# Nanobody edits at the interface with Cas2

The target was the CRISPR-associated endonuclease Cas2 from Coriobacteriia.

Target sequence: MGVLRKSERSFGRTLGPSPSENKFYILVMFDIASRRKYTLLVRLLKRYSHRIQNSVFEGHLKPADIKMLLDEVEKLMRSERYFDPNDKVRIYKISGGCRAIIFGECETSDDDLSSDIFI

Starting nanobody, numbered sequentially along the chain: QVQLQESGGGLVQAGSSLRLACAATGSISNIYAMGWYRQAPGKQRGMVAIIWTDDGTWYADSVKGRFTISRDNAKNTVYLQMNSLKPEDTATYYCHALARSGAALLFDYDNYWGQGTQVTVSS

Here is the predicted structure of the unmutated complex.
């Protein structure tokens, strides 16, 4: 029986619905080949969400803002200059009853880094 | 799953026209974009034209002004009208579809390909 780490318990949280705010957690994961398209996608995602891993973002958004995000991502993915049918973006909407449990070191602060890192 | 069936290829003289068609069946409600690629002997497969579900289009520079992509939603069919054909347009033309995989809010695209139809343009 292992001892639960304080950091794991500290970073665990419930991702259930926010009834008073009508907001949902979203999780965005992507695989983008072009560095320029990657940079544009990261700038776009930062307006709606925050980075939690190299190519993974988390947001907490009203349905209207989720729709705006989806529309903007689709527009970028279709960009005449940057279109690549092998690029992928996955967006999940967490509809309730979910708990985030984090394993590993709490290493990165949210105060940096360029989005050039690949997963 | 999406199945794609091309038709309309053939042998024609330079300056002629052909119309390719690609009918889509299966899980067609998930289709995000359809289009045409072509591959000449010894070359890599290259994009020719794409049409999205909102009727937005994209064309390769080599075909702009000569080729037109269109869609008939009632028939789930995409067309490539190829005018002013040149010998360098000779290739196998493949229908291509991008489809969303899985549940709502997933923008993970699967690629689907037809078997190809030969277009040969003689000088």

All structures and changes in binding were computational predictions, and none was checked by experiment.

## Round 1: Gly56Tyr, Trp58Leu and Leu105Gly

With Gly56Tyr and Trp58Leu in CDR2 and Leu105Gly in CDR3, predicted affinity was much higher. The starting nanobody could not be placed reliably on Cas2. In the variant, Tyr56 rested against target Arg78 and Leu58 against target Glu80 and Phe83, while Gly105 only grazed target Arg90. Tyrosine offers arginine a broad face that glycine lacks, but no single edit could be credited. This design became the parent.

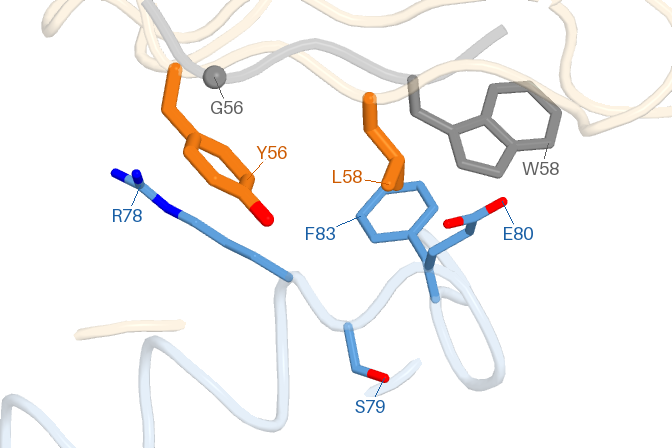
Trp58Leu and Gly56Tyr with target Arg78, Ser79, Glu80 and Phe83; old side chains are gray, new ones orange and target residues blue. These views use one predicted model apiece and draw its polar contacts as dashes; the text follows the consensus of the predictions, so the two can differ.

## Round 2: Leu58Gly

Leu58Gly was predicted to be strongly deleterious. Leucine had lain against target Glu80 and Phe83, and without it no dependable binding mode emerged. Lost nonpolar contact or a more flexible backbone may have been responsible, and Leu58 was kept.

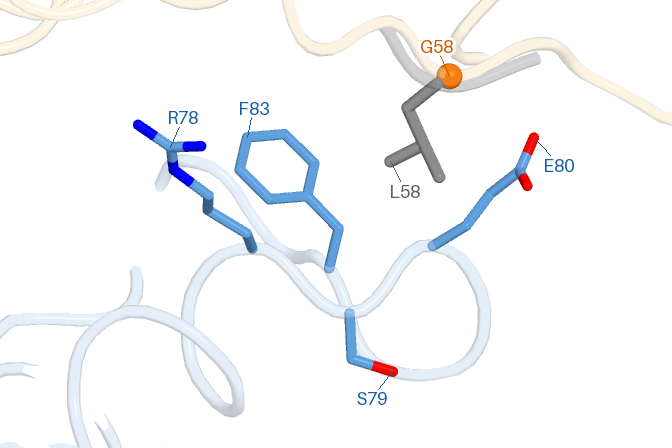
Leu58Gly with target Arg78, Ser79, Glu80 and Phe83.

## Round 3: Ala104Pro, Leu106Ser and Phe107Leu

The CDR3 edits Ala104Pro, Leu106Ser and Phe107Leu made the modelled interaction much weaker. In the parent, Ala104 brushed target Ile91 and Leu106 met target Leu70. Phe107 covered target Val73, Glu74, Met77 and Val89, sharing a backbone hydrogen bond with Val89. The variant had no reliable placement and was dropped. Reduced hydrophobic surface and proline's backbone constraint were both possible causes.

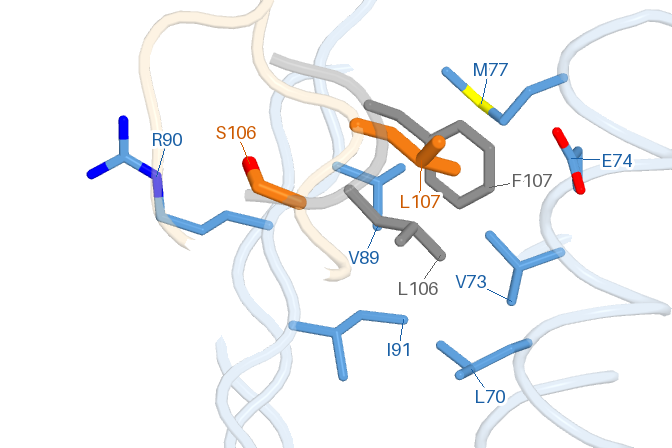
Phe107Leu and Leu106Ser with target residues including Leu70, Val73, Met77 and Val89.

## Round 4: Leu58Val and Leu106Tyr

Predicted affinity was far lower with Leu58Val and Leu106Tyr, so the parent was retained. Leu58 had contacted target Glu80 and Phe83, and Leu106 target Leu70, but the new complex was too uncertain to interpret. The shorter valine may have reached its partners poorly, although it was not tested alone.

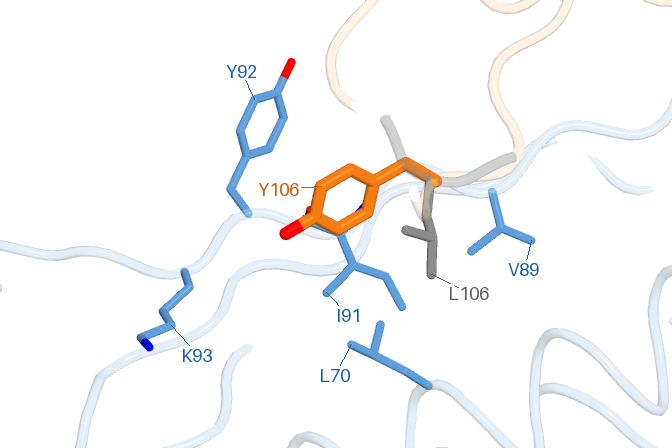
Leu106Tyr with target Leu70, Val89, Ile91, Tyr92 and Lys93.

## Round 5: Trp52Phe

Trp52Phe in CDR2 was predicted to be beneficial and was carried forward. Both rings lay against target Arg78 and Phe83. Elsewhere, binder Tyr32 gained contact with target Arg78, and the backbone of binder Tyr59 formed a hydrogen bond to target Glu80. The smaller ring may have let neighbouring residues settle closer while preserving aromatic packing.

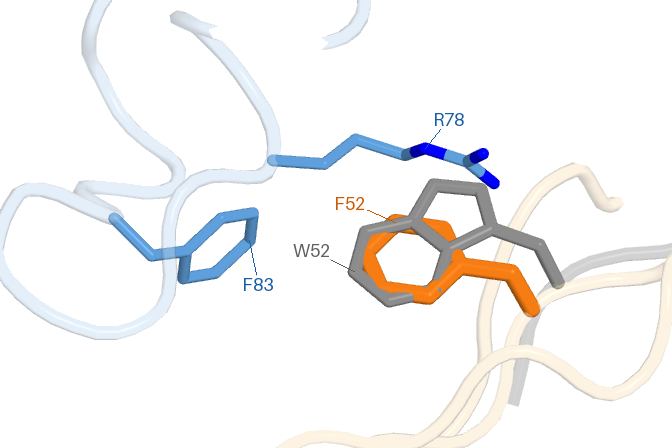
Trp52Phe with target Arg78 and Phe83.

## Round 6: Tyr32His and Leu106Tyr

Together, Tyr32His in CDR1 and Leu106Tyr were predicted to be neutral and were not adopted. Tyr32 had hydrogen-bonded to target Glu74 and leaned on Arg78, whereas histidine scarcely reached either. Tyr106 kept target Leu70 and added Ile91, while binder Asp54 came near the similarly charged target Glu74. Gains and losses may have cancelled. The apparent tolerance of Tyr106 also pointed to Val58 as the likelier liability in round 4.

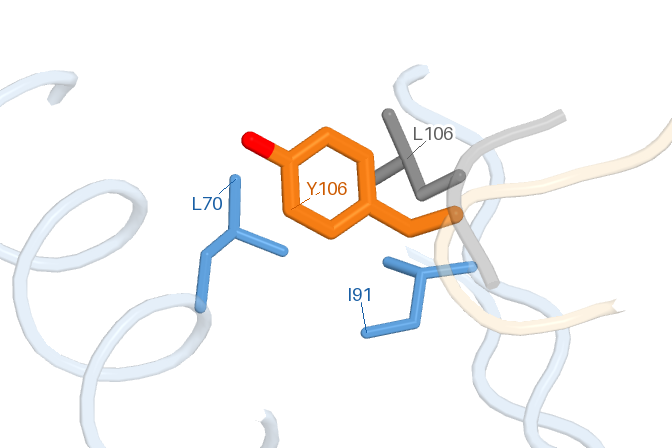
Leu106Tyr with target Leu70 and Ile91.

## Round 7: Phe52Tyr and Tyr59His

The modelled interaction became much weaker with Phe52Tyr and Tyr59His, and both were discarded. Phe52 had adjoined target Arg78 and Phe83, and the Tyr59 backbone had bonded to target Glu80. The variant found no convincing orientation. An added hydroxyl at position 52 might have been hard to bury, but an effect of His59 could not be excluded.

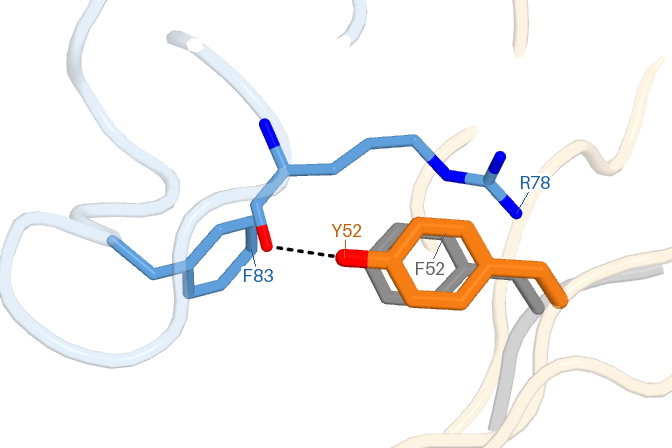
Phe52Tyr with target Arg78 and Phe83.

## Round 8: Phe52Val

Phe52Val alone sharply lowered predicted affinity. The ring's contacts with target Arg78 and Phe83 gave way to an ill-defined complex. Valine is nonpolar but short and branched, suggesting that this site needed the reach or flat face of a ring. Phe52 stayed.

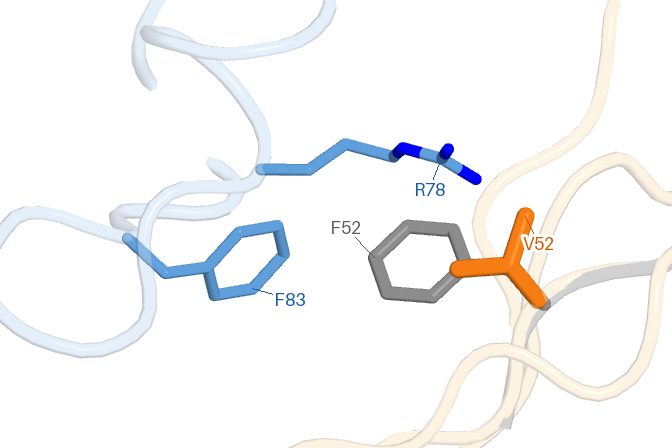
Phe52Val, superimposed on the parent's pose, with target Arg78 and Phe83.

## Round 9: Ser101Val

Ser101Val in CDR3 left predicted affinity essentially unchanged and was not kept. Serine had no persistent target contact, and valine only skimmed target Arg90, consistent with a peripheral position.

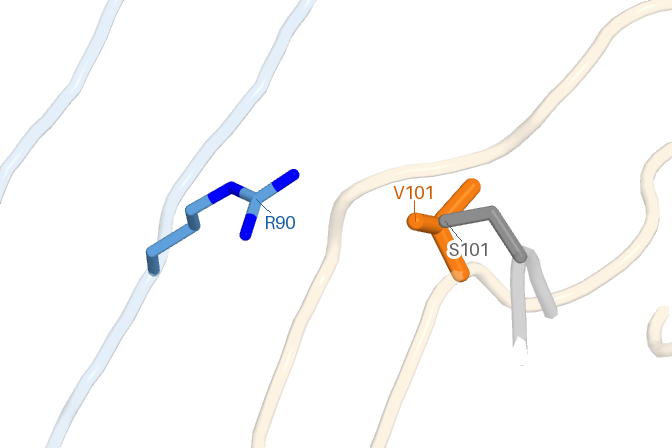
Ser101Val with target Arg90.

## Round 10: Leu58Asn, Leu106Ser and Phe107Leu

The combination of Leu58Asn, Leu106Ser and Phe107Leu was predicted to be highly deleterious and was rejected. In the parent, Leu58 met target Glu80 and Phe83, Leu106 met target Leu70, and Phe107 met target Val73, Glu74 and Val89. No trustworthy arrangement remained, plausibly because both CDR2 and CDR3 lost nonpolar surface.

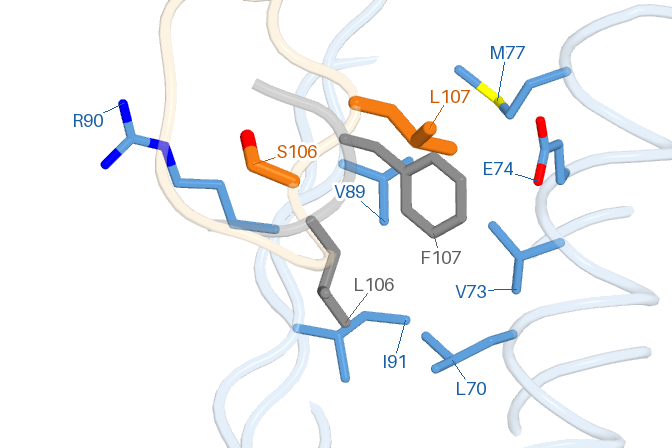
Phe107Leu and Leu106Ser with target residues including Leu70, Val73, Glu74 and Val89.

## Round 11: Ile50Phe, Leu58Lys and Asn111Ile

Ile50Phe, Leu58Lys and Asn111Ile gave a much lower predicted affinity, leaving the parent in place. Ile50 and Leu58 had both contacted target Phe83. Asn111 in CDR3 had rested on target Pro85 and hydrogen-bonded to its backbone and to target Asn86. The variant could not be positioned with confidence. Crowding or charge beside Phe83, or loss of the hydrogen-bonding amide, could each have contributed.

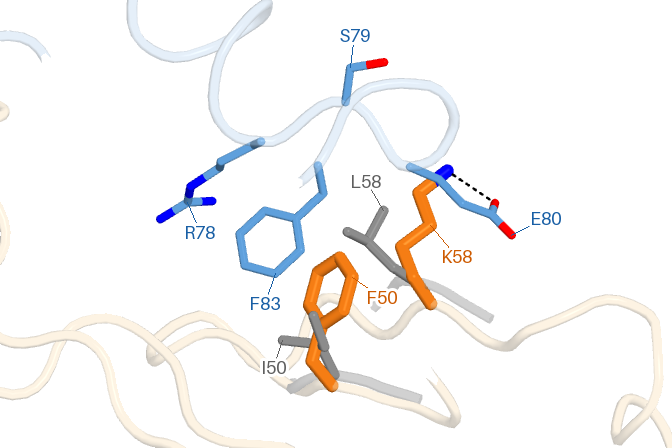
Leu58Lys and Ile50Phe with target Arg78, Ser79, Glu80 and Phe83.

## Round 12: Tyr56Gly and Phe107Leu

Tyr56Gly and Phe107Leu weakened the modelled interaction and were set aside. Glycine retained only a trace of tyrosine's contact with target Arg78. Leu107 still met target Val73 and Val89 and made a backbone hydrogen bond with Val89, but lost the ring's contact with Glu74. Removing either aromatic surface could have explained the decline.

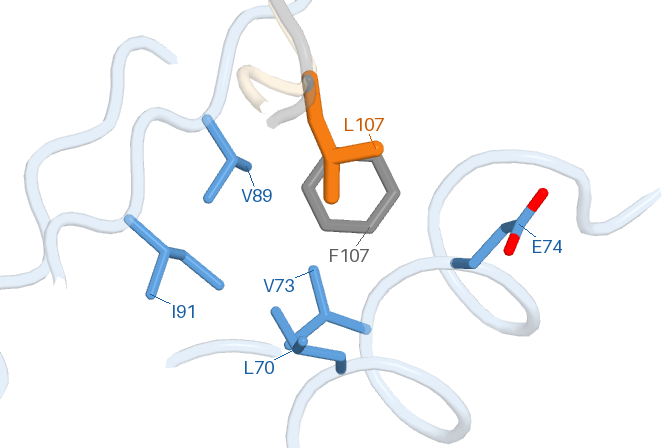
Phe107Leu with target Leu70, Val73, Glu74, Val89 and Ile91.

## Round 13: Asp55Gly, Ala104Glu and Leu106Thr

Asp55Gly, Ala104Glu and Leu106Thr were jointly predicted to be neutral, and the parent stood. Binder positions 55 and 104 made no lasting target contact before or after. Thr106 lay against target Arg90 instead of Leu70, and binder Asp108 gained contact with target Lys88. The Leu70 contact therefore appeared replaceable.

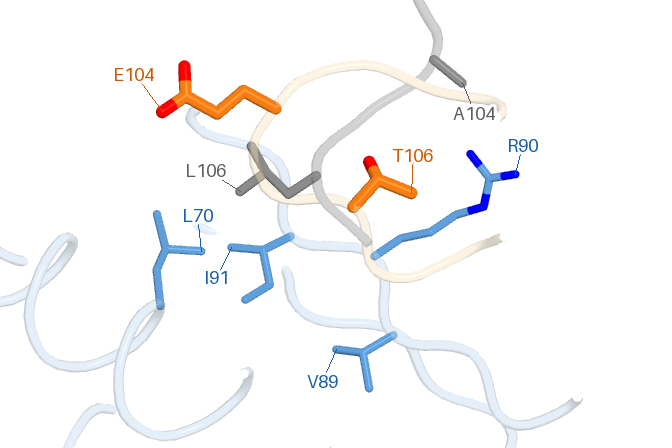
Leu106Thr and Ala104Glu with target Leu70, Val89, Arg90 and Ile91.

## Round 14: Ile50Val and Asp55Gly

Predicted affinity was higher with Ile50Val and Asp55Gly in CDR2, and this variant became the parent. Valine contacted target Phe83 as isoleucine had, and position 55 still had no consistent target partner. These contacts did not explain the gain, and neither edit was tested alone.

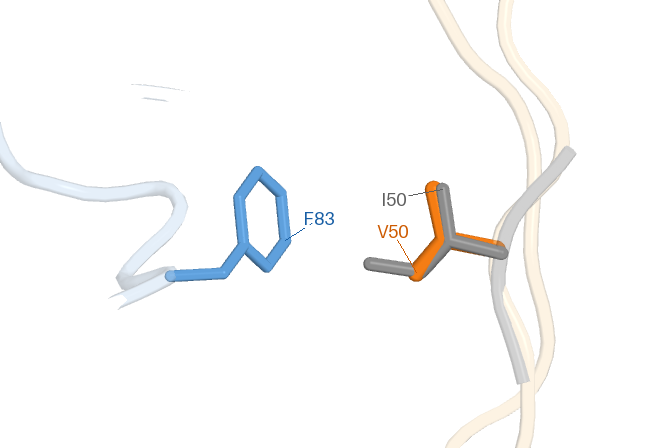
Ile50Val with target Phe83.

## Round 15: Asn111Trp

Asn111Trp made the modelled interaction far weaker and was not retained. Asparagine's hydrogen bond to target Asn86 was replaced by glancing contacts with Asn86 and Lys88. Backbone hydrogen bonds from binder Tyr59 to target Glu80 and from binder Tyr109 to target Lys88 also disappeared, suggesting that the bulky indole disturbed the wider interface.

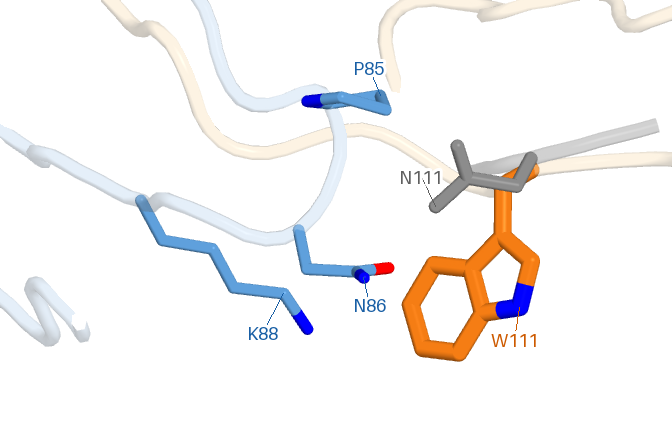
Asn111Trp with target Pro85, Asn86 and Lys88.

## The resulting design

The best design came from round 14 and carried Ile50Val, Trp52Phe, Asp55Gly, Gly56Tyr, Trp58Leu and Leu105Gly. Its predicted affinity was much higher than that of the starting nanobody, and its interface was modelled with moderate confidence.

Final sequence: QVQLQESGGGLVQAGSSLRLACAATGSISNIYAMGWYRQAPGKQRGMVAVIFTDGYTLYADSVKGRFTISRDNAKNTVYLQMNSLKPEDTATYYCHALARSGAAGLFDYDNYWGQGTQVTVSS

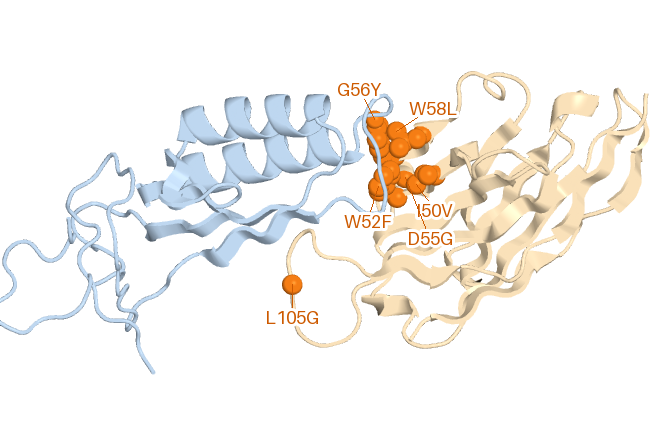
The whole final complex, with the target pale blue, the binder pale orange and side chains that differ from the start as orange spheres.

## What the predictions favored

Around target Arg78, Glu80 and Phe83, the predictions favored closely fitted, largely nonpolar binder side chains. Phe52 and Leu58 had the clearest support, from single edits, while Val50 and Tyr56 were supported only in combinations. A second patch, target Val73, Glu74, Met77 and Val89, appeared to suit an aromatic residue at binder position 107, although Phe107 was never changed alone. Beside target Asn86, the small polar Asn111 was preferred.

Other contacts completed the model, mostly untested by edits. Binder Tyr32 hydrogen-bonded to target Glu74, and binder Tyr37, His96 and Leu98 lay against target Pro85. Salt bridges joined binder Asp54 to target Arg78, binder Lys64 to target Glu80, and binder Asp108 to target Lys88 and Arg90.

Binder positions 101, 104 and 106 tolerated some substitutions. The predictions argued against glycine at 58, valine or tryptophan at 52, and tryptophan at 111. Less directly, they disfavored valine, asparagine or lysine at 58, tyrosine at 52 and leucine at 107.